# Engineering a nanobody against the phosphocarrier protein HPr

The target is the bacterial phosphocarrier protein HPr.

Target sequence: MIRKKFVINAKYGVHLRPAVRIYEAIKDSRSKVEIKKDDNVVDARSTLGIITLNILPGDTIEIIVNGPDEQEVIERLTNLIEYQRLGEEDDN

Starting nanobody, numbered sequentially rather than by an antibody scheme: EVQLVESGGGLVQAGGSLRLSCVASGITVSDYDMAWYRQPPGNERDWVATIRDDSTYYADSVKGRFTVSRDNAKNTLYLQMNSLEPEDTATYYCWDLDNYIWGQGTLVTVSS

A model of the two together, with the target as the first chain:
Amino acid sequence: MIRKKFVINAKYGVHLRPAVRIYEAIKDSRSKVEIKKDDNVVDARSTLGIITLNILPGDTIEIIVNGPDEQEVIERLTNLIEYQRLGEEDDN
Amino acid sequence: EVQLVESGGGLVQAGGSLRLSCVASGITVSDYDMAWYRQPPGNERDWVATIRDDSTYYADSVKGRFTVSRDNAKNTLYLQMNSLEPEDTATYYCWDLDNYIWGQGTLVTVSS
Repeated sequence: MIRKKFVINAKYGVHLRPAVRIYEAIKDSRSKVEIKKDDNVVDARSTLGIITLNILPGDTIEIIVNGPDEQEVIERLTNLIEYQRLGEEDDN
Repeated sequence: EVQLVESGGGLVQAGGSLRLSCVASGITVSDYDMAWYRQPPGNERDWVATIRDDSTYYADSVKGRFTVSRDNAKNTLYLQMNSLEPEDTATYYCWDLDNYIWGQGTLVTVSS
């Protein structure tokens, strides 16, 4: 099991397009992937679930990955969230 | 409606064996990635084993002792647990990775 916290730096938080990018990054994984904000935990394979977390700029989330490819998944999500800023440049 | 029903849990002495069953309805278990997770008392659910197609994957703590399999004719997922240890005490859950569906769980208690 890997737990990693992220501070969201995308200008508009995690709305539909970032939620889809998170889903696309993990959809073929063999691991359980969850996103936690405060006391709320959602399935990362549910774009509706991600949107319901109402993640805003500056929010801290925790991503929880548990399964056979958990290391690969957390590395991919780290690149997406921290390096690519959830693909924000492609939105503009 | 998708349902997963676990059974086969119980009290067993350390070194013993159990086979857990997970009967599925509303899905065909061979079409999806299926897994076993367990929740030790007072702890979070943790991954145990996964089956994708004919490939199987195991957490390090159970590797060599547990075997995941399925019977497509009975639409059933199995977990064969051998050489059980007190640390294996948990509620065991069948899980459909693609539909994010859990069963109700079956309790396994391993006494020393």

All structures and binding effects described here are computed, not measured.

## 1. R52A/Y57F

The first variant changes two residues in the binder's CDR2 loop. R52 hydrogen-bonds to the backbone of target D28 and S29 and lies against target R30, despite their shared positive charge. Y57 rests on target R30 and P68.

The R52A/Y57F variant is predicted to bind less strongly than the starting design, which remains the reference, the best design so far. No reliable bound structure emerges. Alanine cannot make arginine's side-chain hydrogen bonds, but either substitution could be responsible.

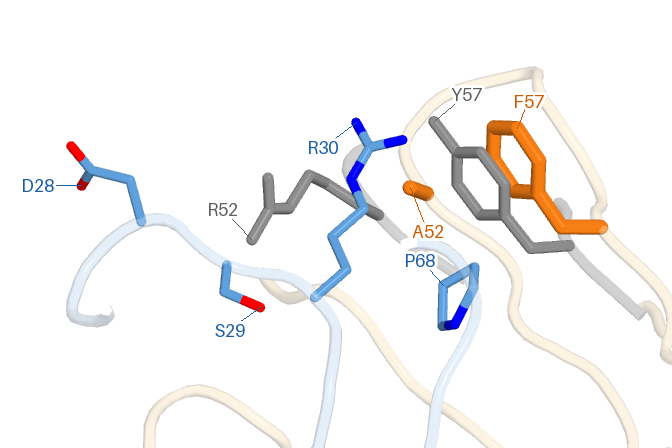
R52A/Y57F, with old side chains in gray, new ones in orange, and target D28, S29, R30 and P68 in blue. Throughout, dashed lines are the polar contacts of just the one model drawn; the text follows the consensus of the predictions, so the two can differ.

## 2. L97Y

In the binder's CDR3 loop, L97 touches target R30 and R45. The prediction for L97Y is a large loss in affinity. The complex cannot be modelled with confidence, so a poor fit of the larger, more rigid ring is only a possibility.

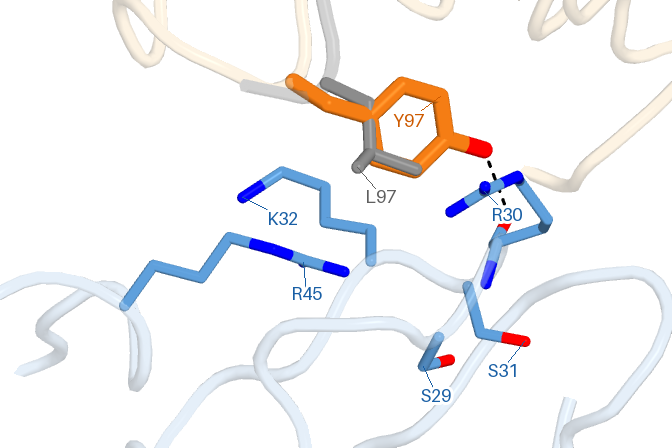
L97Y beside target S29, R30, S31, K32 and R45.

## 3. Y100V

Binder Y100, also in CDR3, hydrogen-bonds to target E34 and leans on target D43. Introducing Y100V leaves predicted affinity about unchanged, and the reference stands. Valine gives up the hydrogen bond but touches target D43 and R45, suggesting that neither the ring nor its bond to E34 is essential.

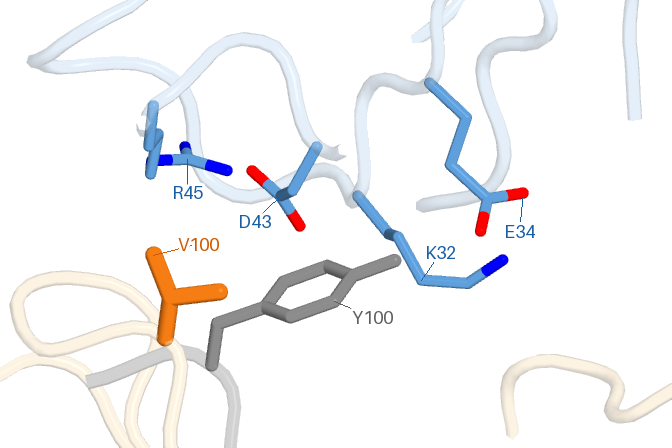
Y100V with target K32, E34, D43 and R45.

## 4. D33P/Y57F

Binder D33, in CDR1, has no consistent contact with the target, whereas Y57 lies against target R30 and P68. D33P/Y57F is predicted to be a worse binder than the reference. Its placement on the target is uncertain. Proline may restrict the backbone unfavorably, or the tyrosine hydroxyl may be missed; the pair cannot distinguish these explanations.

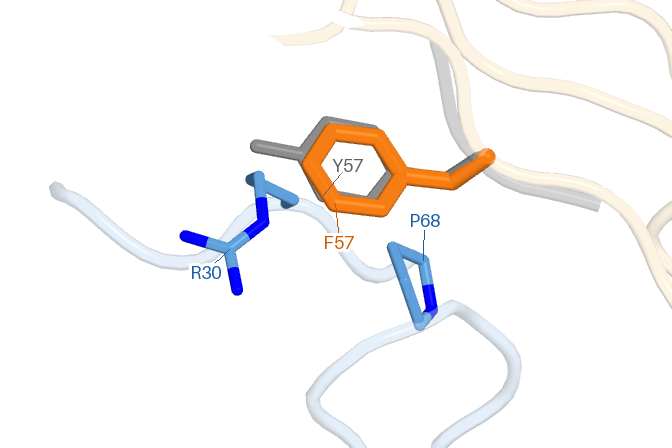
The Y57F substitution near target R30 and P68.

## 5. R52S/Y57E

This variant puts serine in place of binder R52, which bonds to the target backbone at D28 and S29, and glutamate in place of Y57, which covers target R30 and P68.

With R52S/Y57E, computed binding comes out weaker than for the reference. There is no dependable structure to inspect. Glutamate might attract target R30, but any such benefit apparently fails to offset removing both the arginine and the ring.

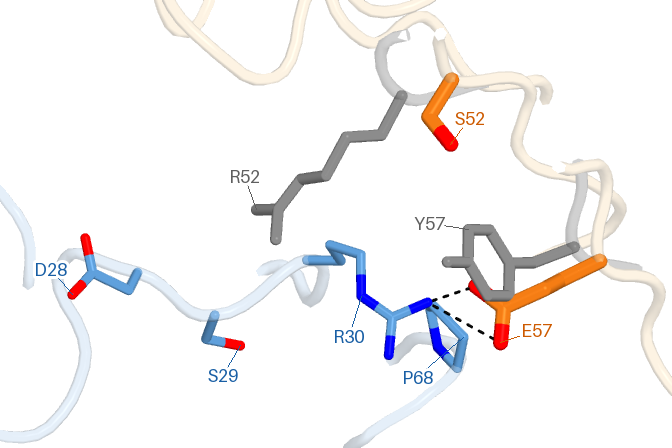
R52S/Y57E alongside target D28, S29, R30 and P68.

## 6. Y57W/Y100N

Binder Y57, over target R30 and P68, becomes tryptophan, while Y100, which bonds to target E34 and touches D43, becomes asparagine. In silico, Y57W/Y100N looks like an improvement in predicted binding, and it becomes the reference.

W57 keeps the same partners with a broader ring. N100 hydrogen-bonds to target D43 and touches target R45. Nearby, binder W95 gains contact with target S31 and R45, while binder L97 leaves that arginine. The larger aromatic surface or the new hydrogen bond could explain the gain, and neither is tested alone.

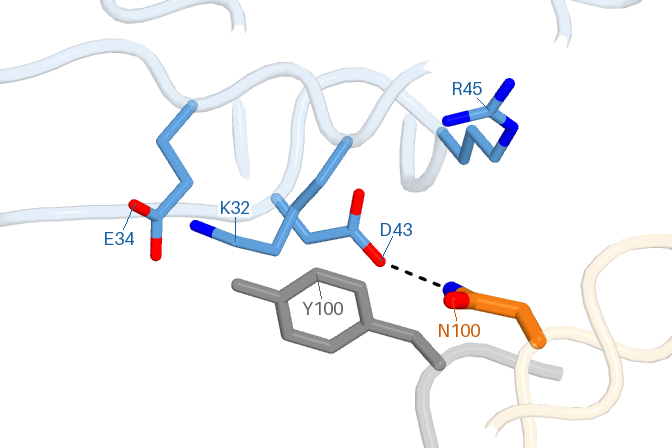
The Y100N substitution among target K32, E34, D43 and R45.

## 7. L97D

In the new reference, binder L97 touches target R30. The L97D variant is expected to bind less strongly, and its bound arrangement is unresolved. Although aspartate is opposite in charge to arginine, it is short and costly to remove from water, so it may replace a nonpolar contact poorly.

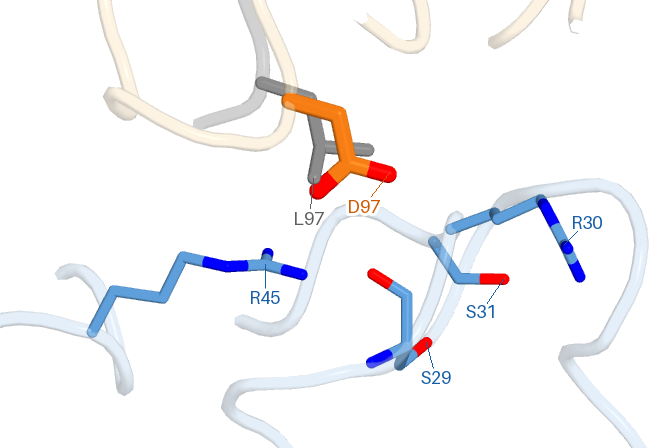
L97D near target S29, R30, S31 and R45.

## 8. D98V

Binder D98 lies in CDR3 and makes no lasting contact with the target. The prediction for D98V is a gain in affinity, so it joins Y57W/Y100N in the reference.

Valine makes no lasting contact either. Elsewhere, binder E44 meets target M1, binder R52 regains the bonds to target D28 and S29 seen in the starting design, and binder W95 loses target R45. No direct contact explains the gain, which may reflect altered loop shape or charge.

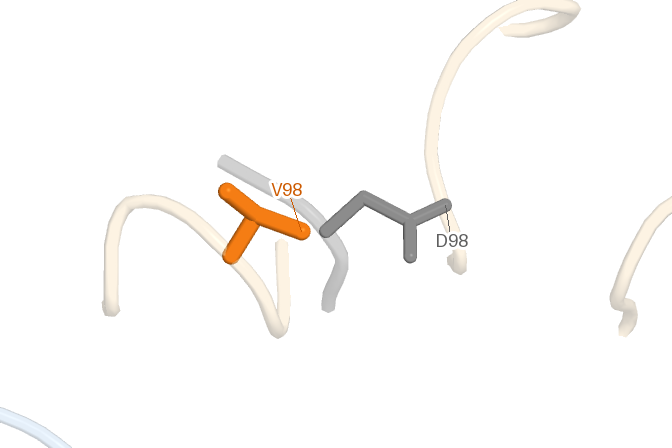
D98V, with no target residue near enough to be drawn.

## 9. T50D/R52K

Binder T50, in CDR2, only grazes target R30 and P68, while R52 bonds to the backbone of target D28 and S29. Introducing T50D/R52K greatly decreases predicted affinity.

D50 touches target P68 and forms a salt bridge with target R30, which also pairs with binder D33. K52 keeps a positive charge beside R30 but makes none of the backbone bonds. The new salt bridges may be too little compensation, although the effects of the two substitutions cannot be separated.

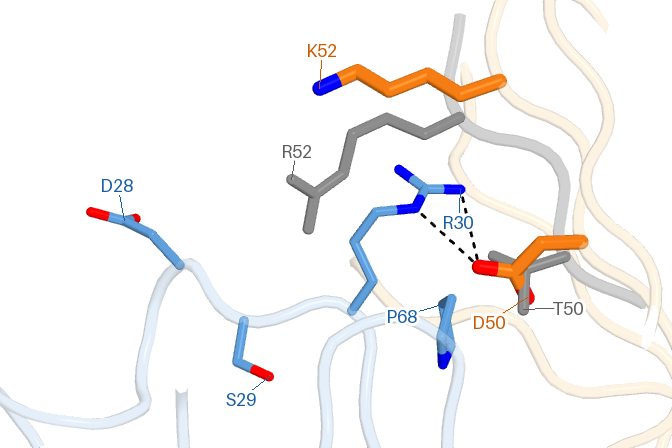
T50D/R52K with target D28, S29, R30 and P68.

## 10. R52T

Here binder R52 alone is replaced, removing both a charge close to target R30 and the group that bonds to target D28 and S29. R52T is predicted to be a far worse binder than the reference.

Threonine still touches R30, and the backbone of binder R45 gains a hydrogen bond to target N66, but the bonds to D28 and S29 disappear. They seem to be worth more than relief from charge repulsion.

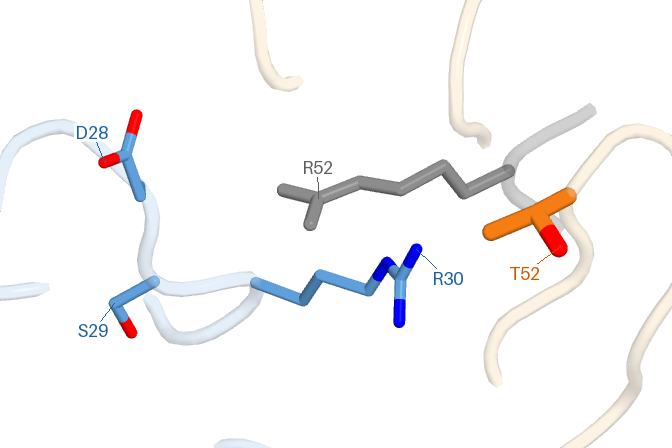
R52T facing target D28, S29 and R30.

## 11. R52N

Asparagine, whose amide can donate hydrogen bonds, now replaces binder R52 opposite target D28, S29 and R30. With R52N, modelled binding comes out weaker than for the reference.

N52 only brushes R30 and is probably too short to reach the target backbone. Contacts also lapse between binder E44 and target M1, and in the packing of binder N100 against target D43.

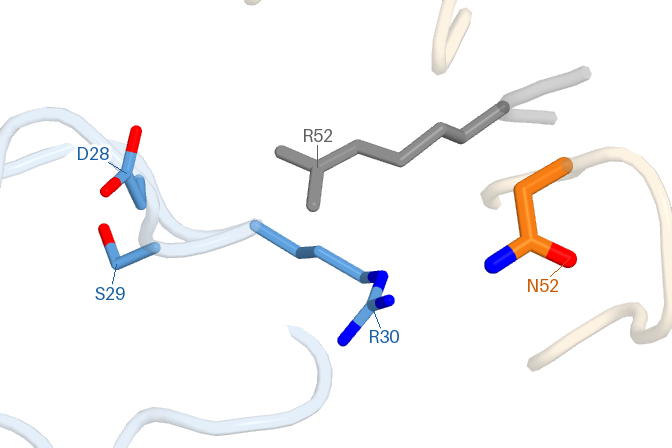
R52N beside target D28, S29 and R30.

## 12. W95E

Binder W95, in CDR3, lies against target S31 and K32. In silico, W95E looks like a step down in predicted binding.

Glutamate scarcely reaches K32 and forms no salt bridge. Binder L97 and N100 pick up contacts with that lysine, but other shifts cost the hydrogen bonds from binder D46 to target N66 and from binder R52 to target S29. A broad ring seems to suit the lysine's long side chain better than an opposite charge does here.

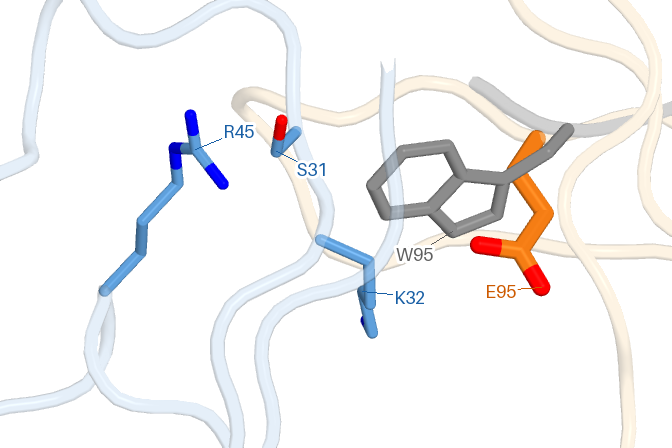
W95E with target S31, K32 and R45.

## 13. L97Y

L97Y returns, this time in the Y57W/D98V/Y100N background, where binder L97 touches target R30 and R45. The variant is predicted to bind much less strongly.

Tyrosine keeps the contact with R30 but not with R45, while binder N100 gains a hydrogen bond to target K32. The ring may fit less well than branched leucine, though these modest changes do not fully explain so large a loss.

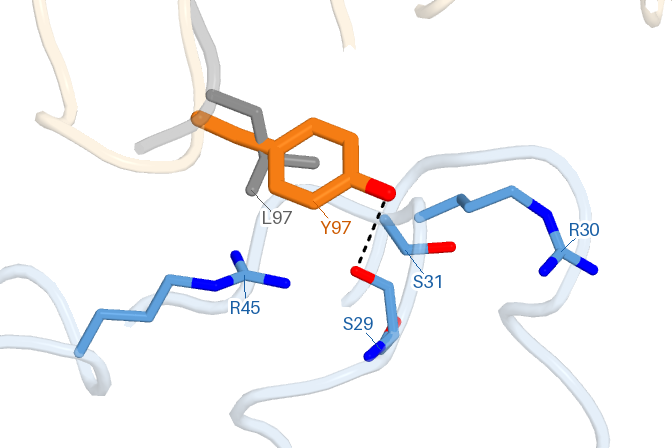
L97Y alongside target S29, R30, S31 and R45.

## 14. W57L/L97F

Binder W57, on target R30 and P68, becomes leucine, and L97, on target R30 and R45, becomes phenylalanine. The prediction for W57L/L97F is a large loss in affinity.

No trustworthy model of the complex results. The outcome is consistent with a ring being unsuitable at position 97, but shrinking position 57 may also contribute.

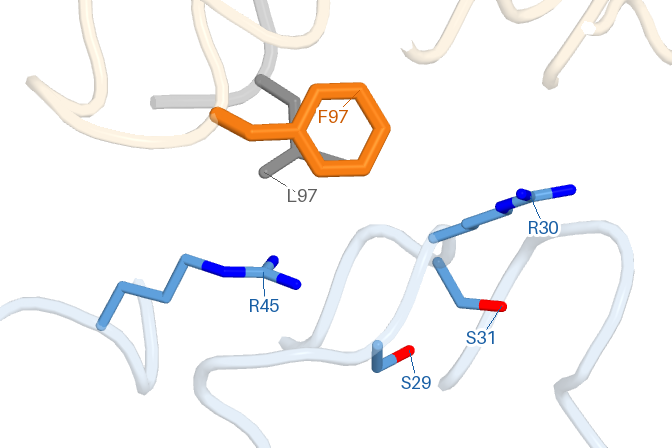
The L97F substitution near target S29, R30, S31 and R45.

## 15. L97E

Glutamate, which reaches farther than aspartate, replaces binder L97 next to target R30 and R45. Introducing L97E sharply decreases predicted affinity, and the new contacts cannot be assigned reliably. Since both acids and tyrosine fare worse than leucine, this position appears to prefer a nonpolar side chain of moderate size, despite its charged neighbors.

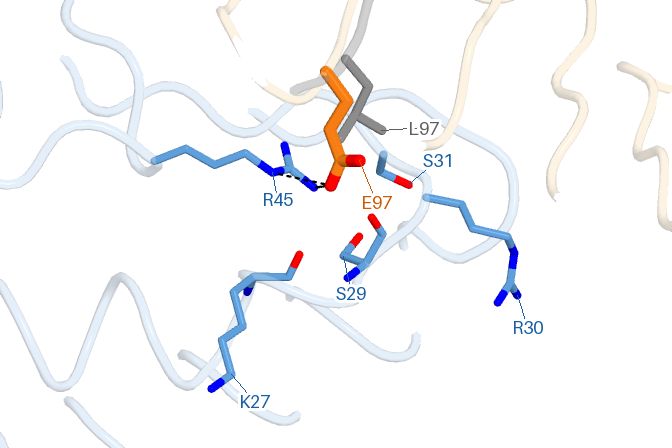
L97E among target K27, S29, R30, S31 and R45.

## 16. T50W

Binder T50, in only glancing contact with target R30 and P68, becomes tryptophan. T50W is predicted to be a far better binder than the reference and is carried forward.

W50 lies against target R30, S31 and P68. Hydrogen bonds appear between the binder R45 backbone and target N66, binder W47 and the target G67 backbone, and binder N100 and target K32. In exchange, binder Y37, W95 and L97 lose packing against target K32, S31 and R30, respectively. The large ring probably fills space that threonine leaves open and may help seat the neighboring framework.

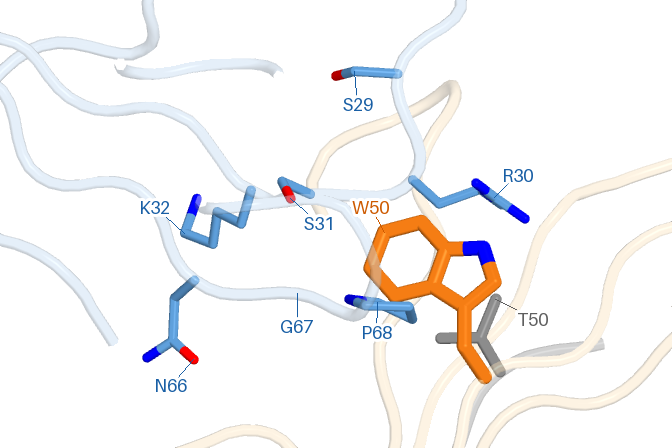
T50W with target S29 to K32 and N66 to P68.

## 17. R52N

With W50 in place, binder R52 still bonds to the backbone of target D28 and S29 and rests on R30. With R52N, computed binding comes out weaker than for the reference. Asparagine again loses those bonds and hardly meets R30, suggesting that better packing nearby does not remove the need for arginine's reach.

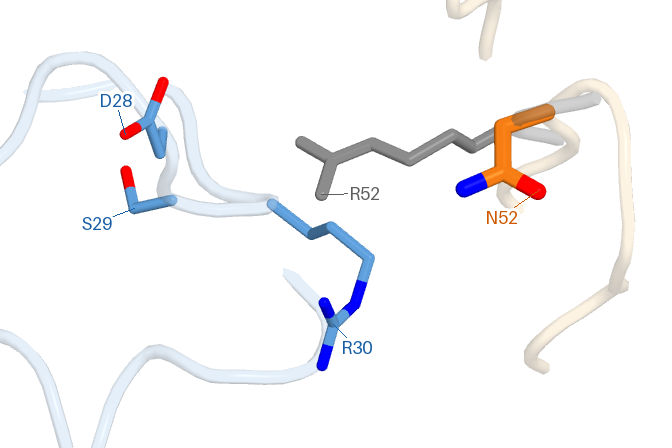
R52N opposite target D28, S29 and R30.

## 18. W50I

Binder W50 spans target R30, S31 and P68, and isoleucine offers a smaller nonpolar side chain. In silico, W50I looks like a major setback for predicted binding.

I50 retains R30 and P68 but misses S31. The hydrogen bonds from binder R45 and W47 to target N66 and G67, respectively, disappear, although binder Y37 and L97 recover contacts with target K32 and R30. Nonpolar character alone seems insufficient.

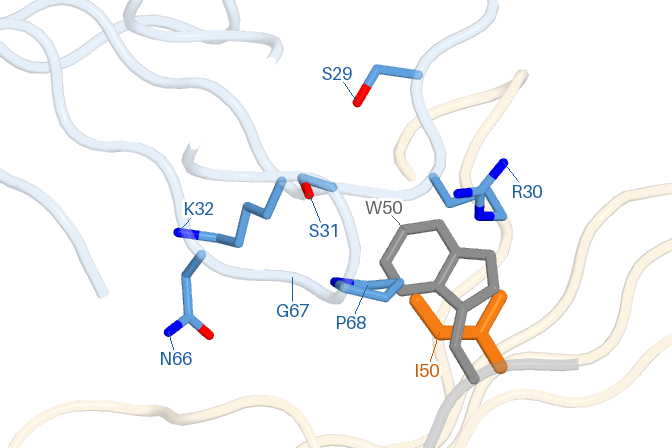
W50I near target S29 to K32 and N66 to P68.

## 19. W50L

Leucine, which branches farther from the backbone than isoleucine, replaces binder W50 against target R30, S31 and P68. The W50L variant is expected to bind less strongly, so tryptophan stays.

L50 touches only R30, and binder W47 loses its bond to target G67, while binder W95 and L97 return to target S31 and R30. Both aliphatic replacements point to the value of tryptophan's breadth. Leucine's smaller penalty may reflect the surviving bond from binder R45 to target N66.

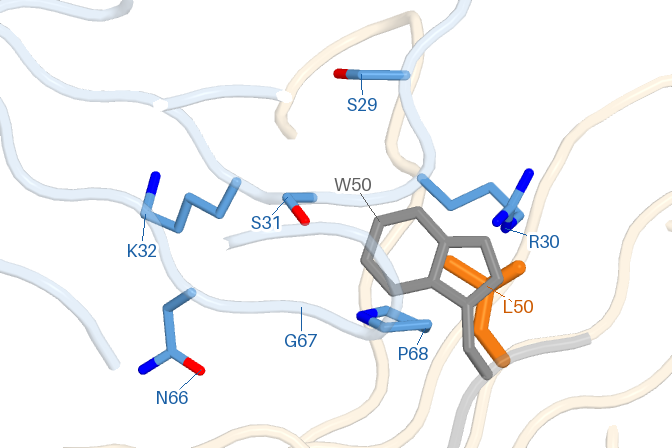
W50L alongside target S29 to K32 and N66 to P68.

## The final design and what HPr favors

The best design is T50W/Y57W/D98V/Y100N. It is predicted to bind far better than the starting nanobody, and its interface is modelled with confidence.

Final sequence: EVQLVESGGGLVQAGGSLRLSCVASGITVSDYDMAWYRQPPGNERDWVAWIRDDSTWYADSVKGRFTVSRDNAKNTLYLQMNSLEPEDTATYYCWDLVNNIWGQGTLVTVSS

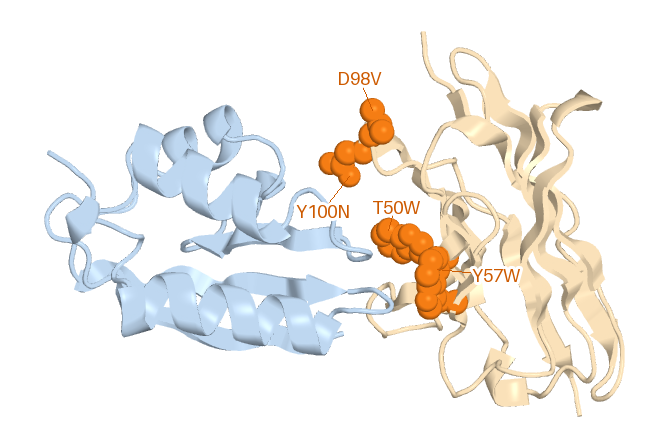
The final complex, with the target in pale blue, the binder in pale orange, and the T50W/Y57W/D98V/Y100N side chains as orange spheres.

The predictions favor broad aromatic side chains in CDR2 over target R30 and P68. Tryptophan at binder position 50 has the clearest support, whereas W57 is adopted only together with N100. Position 52 favors arginine, probably because its length and guanidinium group let it bond to the backbone of target D28 and S29.

In CDR3, the models favor W95 against target K32 and L97 against target R45. Position 100 tolerates smaller residues than tyrosine, with asparagine bonding to target K32 and D43. Valine is preferred to aspartate at position 98, apparently for indirect reasons.

The binder's framework completes the modelled interface, though no variant tests it. Y37, R45 and W47 engage the target stretch from N66 to P68, E44 forms a salt bridge with target R3, and W102 rests on target K32.

The predictions argue against shortening R52, shrinking W50, or placing a ring or an acid at position 97. Every variant that adds an acid near the target's arginines and lysine loses predicted affinity, so this surface appears to favor close packing and well-placed hydrogen bonds over simple charge matching.